Reshaping an antibody against an archaeal thioredoxin-like protein

The target is an archaeal protein with a thioredoxin-like fold, and the sequence here may be just one domain of it. The site spans a strand, nearby loops and parts of helices, mixing hydrophobic side chains and glycines with charged residues.

Target sequence: MKIEVFHSDPPCKKCQKSSEIAKKVAEEFEDITVEDFGPNDGRFDELGIMMTPTTVIEEQILKQGGVPREEEVRKAIQKFKGD

The binder is an antibody Fv, with heavy and light variable domains that start as: VH: DVQLQESGPSLVKPSQTLSLTCSVTGDPESIFLWSWIRKFPGNRLEYMGFVSDKGIIFYNPSLKSRISITRDTSKNQYYLDLNSVTTEDTATYYCANNFGEYWGQGTLVTVSA VL: DIVLTQSPATLSVTPGNSVSLSCRASQSVRHFLHWYQQKSHESPRLLIKYAIFLQSGIPSRFSGSGSGTDFTLSINSVETEDFGMYFCQQNKSYNWTFGGGTKLEIK

The two are predicted to dock like this:
């Protein structure tokens, strides 16, 4: 399972917090990778990212333009693992 | 934890400028996008435009140069100005934040001679 | 403009039964599709974001599915508080649009 966090360049405070939350929650589960992407990465266009920070799980946007709550990340992971 | 409240006139004459204020309370630091949406008679919703915390501005092409959305961060307020109104602009106006995560209560504005 | 067509326009249901509401886009919006509820004399309330993610505080009887052009909002065991208008909305581009709505009413 892949979590992607999209950030400004340089990463803003909200961007750093989003990455921290994703990594923290991912530690509660097995086989989760968290990657960070900057705006010069073509990955933004591939996913249609318009704002930062954005949190993506399994190529689906969970939250764009803000920091997700830990519970939101956890429920999204559980949704993909339990489906 | 975020609360929005629209304020402004309930009646505006044709050809005038409609000016509304949205006051943000609770947790304004969680806001990254400031938008206006209106609901016409008959339950049709129209997205009017937004301003982001990164300086991105978008206005609905149907409103073109008639619309302006501006912010005053010192007052935690943002504004809608809609120029040259007609009776077709009669609607309930909502301020909304963060892709519709937070909505104001709405204010009915009637455009009538 | 991306046109969102919701069907049916009105859906009558007895509380306790389950329902599905349809939203069809005139072109692909990928997963950039959101669902709102609006009860009489209230503001819209976000239910589902990005087709499938339940907004915080929304009951688990609500769920979303679909991608591309065809999307569904499902309500398992409808409760009396669920009656009202339901709108889909897309934000694939900055020119966001809403569907015409489905009215959910008591049968």
């Amino acid at each position: 399972m892949k979590i992607e966090v999209f950030h400004s360049d340089p990463p803003c405070k909200k961007c750093q917090k989003s990455s921290e939350i994703a990594k923290k929650v991912a530690e509660e589960f097995e086989d989760i990778t968290v990657e960070d992407f900057g705006p010069n990465d073509g990955r933004f266009d591939e996913l249609g990212i318009m704002m930062t920070p954005t949190t993506v799980i399994e190529e689906q946007i969970l939250k764009q333009g803000g920091v997700p709550r830990e519970e939101e990340v956890r429920k999204a992971i559980q949704k993909f693992k339990g489906d | 934890d975020v609360q929005l409240q629209e304020s402004g006139p309930s009646l505006v004459k044709p050809s005038q400028t409609l000016s509304l204020t949205c006051s943000v309370t609770g947790d304004p630091e969680s806001i990254f996008l400031w938008s206006w949406i209106r609901k016409f008679p008959g339950n049709r919703l129209e997205y009017m435009g937004f301003v982001s915390d990164k300086g991105i501005i978008f206005y609905n092409p149907s409103l073109k140069s008639r619309i302006s959305i501006t912010r005053d961060t010192s007052k935690n307020q943002y504004y809608l100005d809609l120029n040259s109104v007609t009776t077709e602009d009669t609607a309930t106006y909502y301020c909304a934040n963060n892709f519709g995560e937070y909505w104001g209560q709405g204010t009915l504005v009637t455009v009538s001679a | 403009d991306i046109v969102l067509t919701q069907s049916p326009a009105t859906l009558s249901v007895t509380p306790g039964n389950s329902v599905s509401l349809s939203c069809r886009a005139s072109q692909s919006v990928r997963h950039f599709l959101h669902w709102y509820q609006q009860k009489s004399h209230e503001s819209p309330r976000l239910l589902i974001k990005y087709a499938i993610f339940l907004q915080s505080g929304i009951p688990s009887r609500f769920s979303g599915s679909g991608s591309g052009t065809d999307f569904t909002l499902s309500i398992n065991s409808v409760e009396t508080e669920d009656f009202g208008m339901y709108f889909c909305q897309q934000n694939k581009s900055y020119n966001w649009t809403f569907g015409g709505g489905t009215k959910l009413e008591i049968k």

Every structure and binding outcome below is a prediction from a modeled interface, and none has been measured. Numbering runs sequentially along each chain rather than by an antibody scheme, and binder residues are marked heavy or light.

At the start, heavy L33, F50, S52 and F99 gather around target M51, while light F32, Y50 and F53 meet target I61. Heavy E101 and light K49 form salt bridges with target K63 and E72, respectively. Each trial is built on, and compared with, the best design so far, called the parent sequence.

Trial 1 pairs heavy K54I with light I52K, and predicted binding is much weaker. In the parent sequence, heavy K54 only grazes target C12 and T52, while light I52 rests against target Q60 and K79. The variant cannot be placed reliably on the target, and this trial alone cannot separate the two substitutions.

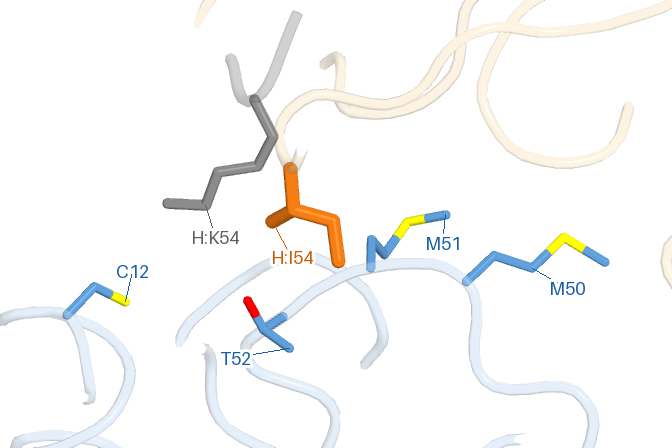
Heavy K54I near target C12, M50, M51 and T52, with the old side chain gray, the new one orange and target residues blue. The close-ups each come from a single predicted structure, whose polar contacts are dashed; only those that persist from model to model count as bonds in the text.

Trial 2 makes light I52K/F53Y, which also gives much weaker predicted binding. Light F53 lies in a largely hydrophobic patch of target Q60, I61, L62, A76 and F80. An added hydroxyl might be awkward there, but no dependable complex emerges, and the lysine could account for the whole loss.

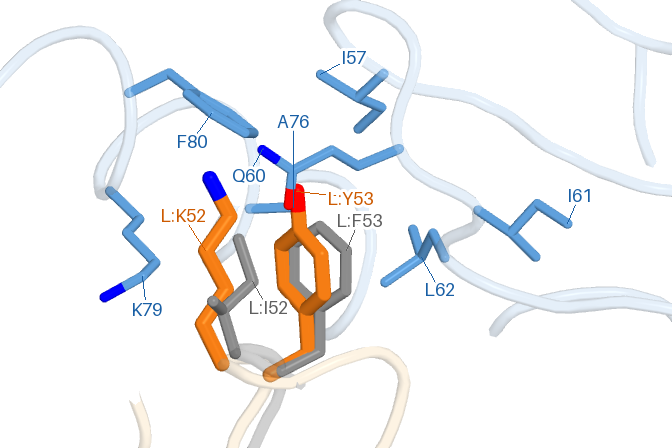
Light I52K/F53Y, overlaid on the parent pose, with target Q60, I61, L62, K79 and F80.

In trial 3, heavy F32M leaves predicted binding about the same. The phenylalanine covers target Q64, G65 and G66, whereas methionine reaches only G65, and heavy F50 loses touch with target M51. The ring seems dispensable here, but with no gain the parent sequence stays.

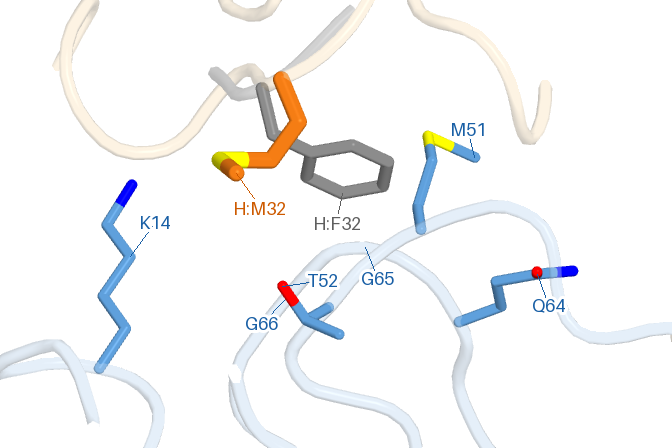
Heavy F32M with target M51, Q64, G65 and G66.

Trial 4 tries light I52G, and predicted binding becomes much weaker. Glycine removes the side chain that lies against target Q60 and K79, and it loosens the backbone. Either effect could matter, though there is no trustworthy pose to inspect.

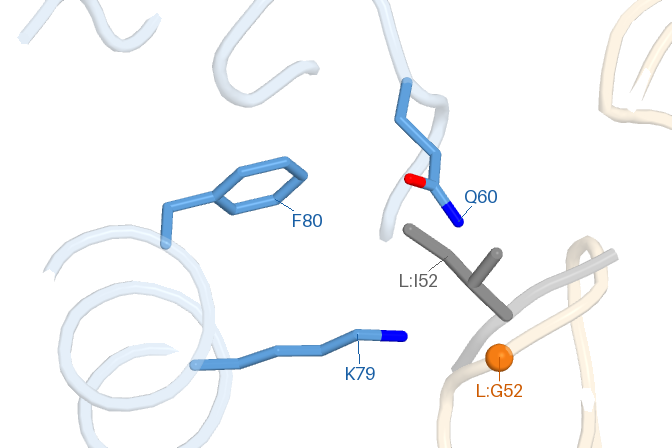
Light I52G beside target Q60, K79 and F80.

Trial 5 takes light I52K alone. Predicted binding is much weaker, with no reliable placement, so this substitution is enough to cause a loss like those in the first two trials. A positive charge beside target K79 may be repelled, but since glycine also fails, lost hydrophobic packing is the simpler shared explanation.

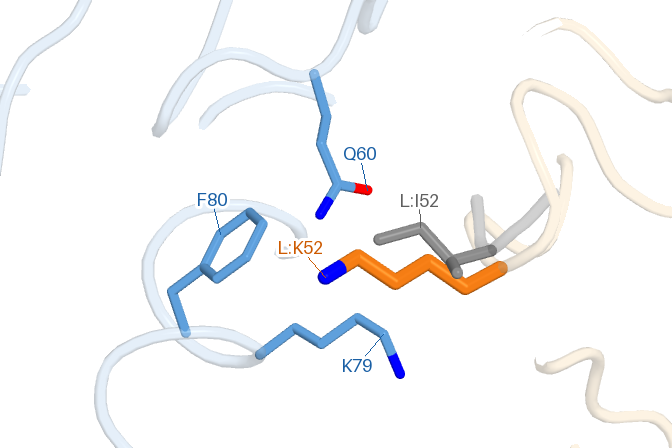
Light I52K, overlaid on the parent pose, beside target Q60, K79 and F80.

With light Y50F in trial 6, predicted binding is stronger. The tyrosine touches target I61 and hydrogen-bonds to Q64; phenylalanine gives up that bond and nestles against target I61, L62 and Q64. This strand apparently suits a plain hydrophobic ring. Elsewhere, light F53 reaches target I57, and heavy I31 gains a backbone hydrogen bond to target K14. The substitution joins the parent sequence.

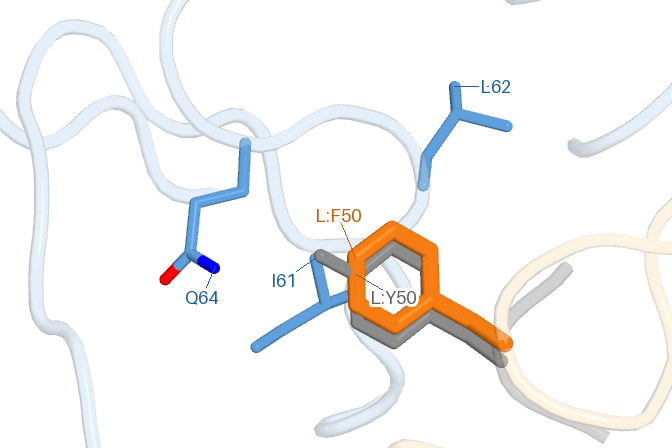
Light Y50F with target I61, L62 and Q64.

Trial 7, light F32L, gives weaker predicted binding. Phenylalanine spans target G48 and I61, but leucine keeps only I61, and light F53 slips away from target I57. Leucine is still hydrophobic, so the ring's reach is probably what is missed.

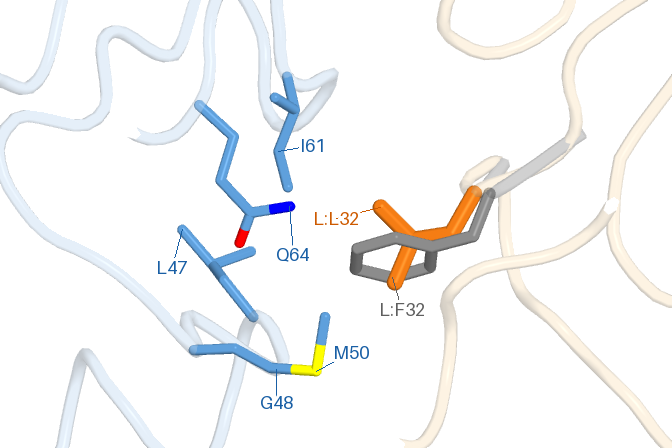
Light F32L near target L47, G48, M50 and I61.

Trial 8 combines heavy F32M with light I52V, and predicted binding is far weaker. The parent residues meet target Q64 through G66 and target Q60 and K79, respectively; the variant has no credible pose. Because heavy F32M is neutral in trial 3, suspicion falls on the shorter valine, although it is not tested alone.

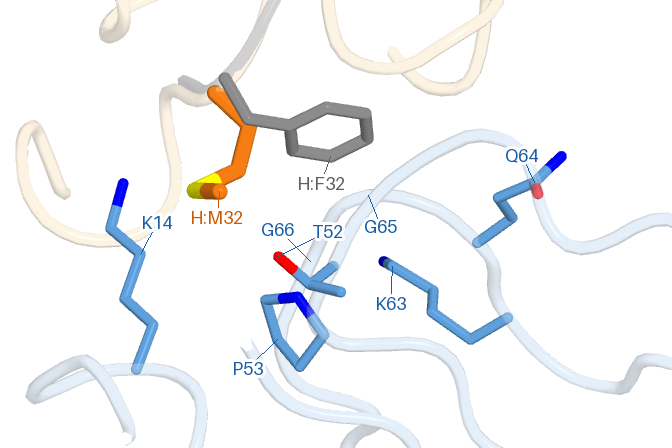
Heavy F32M among target K14, P53, Q64, G65 and G66.

Trial 9 introduces light S93D, and predicted binding is stronger. Serine has no lasting contact with the target, and aspartate merely brushes target M50, so the contacts do not explain the gain. The substitution is carried forward.

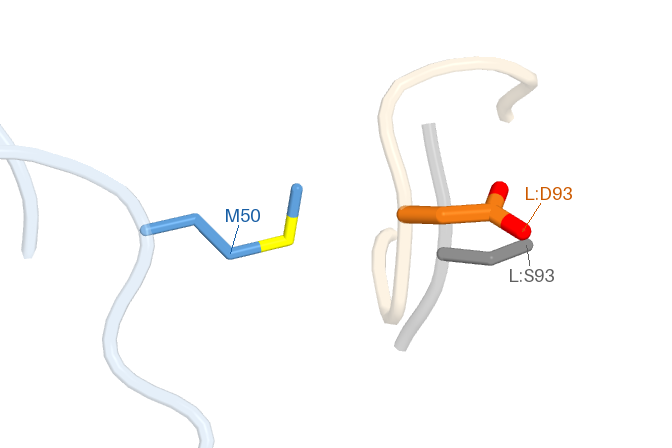
Light S93D beside target M50.

Heavy F50V, in trial 10, makes predicted binding much weaker. The ring presses against target M51, while valine makes no consistent contact. Heavy F32 also loses target K63, and heavy K54 loses target C12. Valine is probably too short to help enclose the methionine.

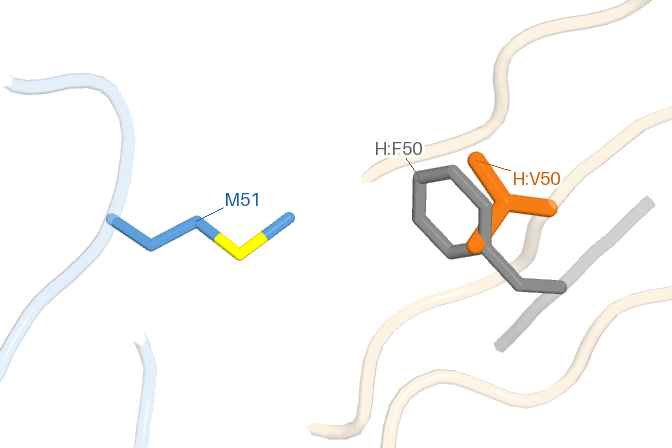
Heavy F50V beside target M51.

Trial 11 makes light Y94Q, with much weaker predicted binding as the result. Tyrosine lies across target M50 and M51, and glutamine holds neither. Other contacts shift, with some gained but the bond from heavy I31 to target K14 lost. Methionine sits well against aromatic faces, which a polar amide likely cannot replace.

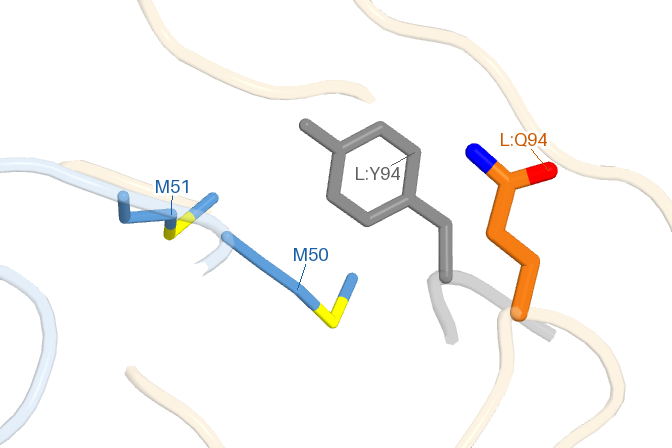
Light Y94Q with target M50 and M51.

In trial 12, heavy I31T/I56D yields stronger predicted binding. Threonine keeps the backbone hydrogen bond to target K14, while aspartate gives up a faint contact with target M50 and M51. The larger changes lie elsewhere: heavy D1 forms a salt bridge with target R69, heavy P28 gains a backbone hydrogen bond to target K14, and heavy E29 meets target K17. Heavy F32 meanwhile leaves target K63, Q64 and G66. The first heavy-chain binding loop seems to resettle, though neither substitution can be credited alone. Both enter the parent sequence.

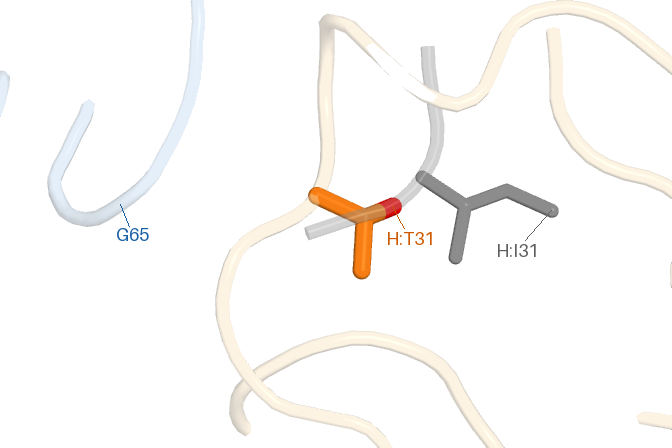
Heavy I31T near target G65.

Trial 13 couples heavy N98V with light I52V. Predicted binding is much weaker, and the model finds no convincing complex. Heavy N98 hydrogen-bonds to the backbone of target G65, which a valine side chain cannot do, and light I52 leans on target K79. Either substitution could be responsible.

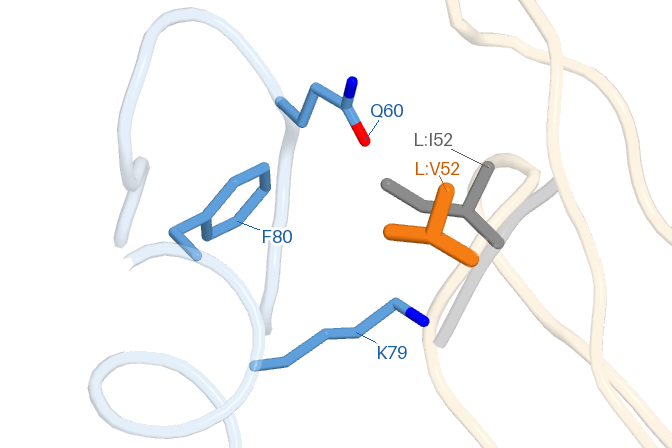
Light I52V beside target Q60, K79 and F80.

Trial 14 returns to heavy F32M, and this time predicted binding is stronger. Phenylalanine now sits against target M51 and G65, and methionine instead contacts target K14, P53 and G65, although light Y94 loses a hydrogen bond to the backbone of target M50. The flexible side chain may fit better in the resettled loop, a reminder that a substitution's value depends on the sequence around it. It is kept.

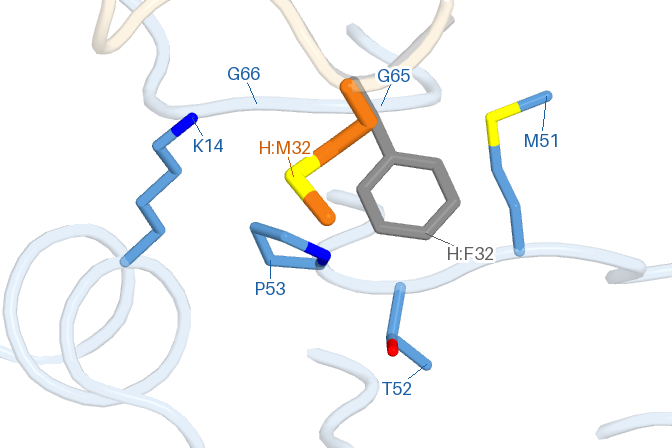
Heavy F32M with target K14, M51, P53 and G65.

With heavy E29P in trial 15, predicted binding is much weaker. The glutamate forms a salt bridge with target K17, touches target V67 and shares a backbone-to-backbone hydrogen bond with it. Proline has neither the charge nor a backbone NH, and it constrains the loop. These are plausible causes, but the variant's pose is too uncertain to confirm them.

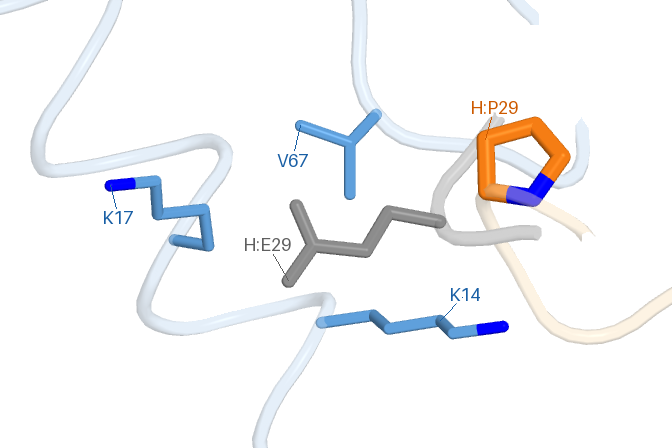
Heavy E29P near target K14, K17 and V67.

Trial 16 brings together heavy S30Y and light K49Y, and predicted binding is far weaker. Heavy Y30 keeps the backbone bond to target K63 and adds packing against target V67, P68 and R69. Light Y49 trades a salt bridge with target E72 for a hydrogen bond, and a bond to the backbone of target L62 for packing. Heavy E29 also loses its backbone bond with target V67, and heavy M32 leaves target P53. The added contacts apparently cannot repay these losses, though the blame cannot be divided.

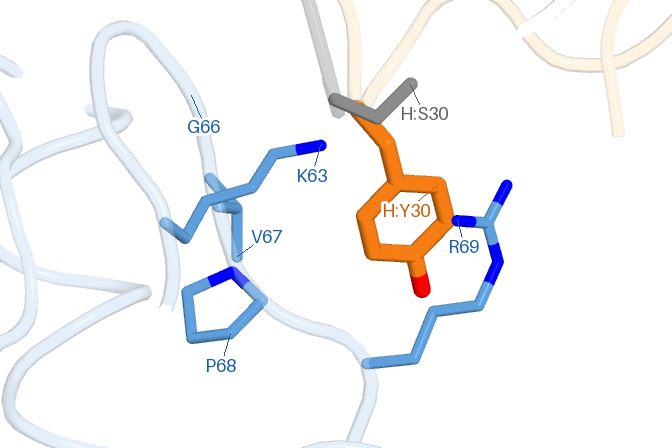
Heavy S30Y with target K63, V67, P68 and R69.

Trial 17 makes heavy L33D and light I52Y, giving much weaker predicted binding and no reliable pose. Aspartate puts a charge where leucine meets target M51, and tyrosine adds bulk where isoleucine meets target Q60 and K79. Either could disrupt the fit.

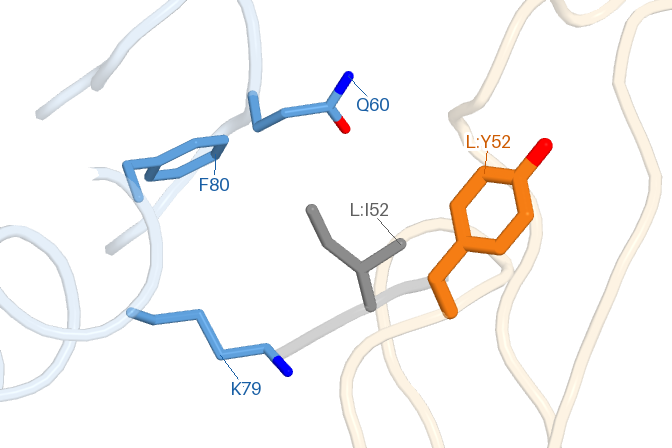
Light I52Y beside target Q60, K79 and F80.

The best design overall comes from trial 14 and carries heavy I31T/F32M/I56D and light Y50F/S93D. Its predicted binding is much stronger than the starting design's, and its interface is modeled with confidence.

Final sequence: VH: DVQLQESGPSLVKPSQTLSLTCSVTGDPESTMLWSWIRKFPGNRLEYMGFVSDKGDIFYNPSLKSRISITRDTSKNQYYLDLNSVTTEDTATYYCANNFGEYWGQGTLVTVSA VL: DIVLTQSPATLSVTPGNSVSLSCRASQSVRHFLHWYQQKSHESPRLLIKFAIFLQSGIPSRFSGSGSGTDFTLSINSVETEDFGMYFCQQNKDYNWTFGGGTKLEIK

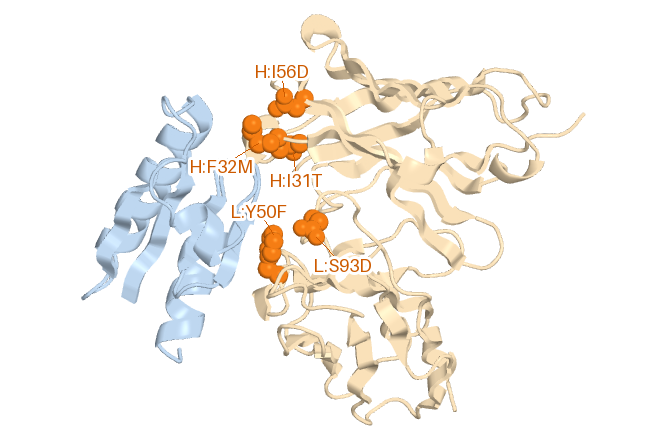
The final complex, with the target pale blue, the binder pale orange and side chains that differ from the start as orange spheres.

The predictions favor a binder that covers the target's Q60 to Q64 strand with hydrophobic side chains: phenylalanine at light 32 and 50, the retained light F53, and isoleucine at light 52 reaching target K79. Every variant that replaces this isoleucine fares much worse, though only glycine and lysine are tested alone. Around target M50 and M51, they favor aromatic rings at light 94 and heavy 50, with heavy L33 still against the latter methionine.

On the heavy-chain side, the favored design has a flexible methionine at heavy 32, once the earlier substitutions are in place, and backbone hydrogen bonds from heavy 29 to 31. Acidic heavy E29, D53 and E101 pair with target K17, K14 and K63, heavy N98 bonds to target G65, and light K49 pairs with target E72. The predictions argue against shrinking the rings that meet the target's methionines and strand, putting proline at heavy 29, or accepting extra bulk at the cost of salt bridges and backbone bonds.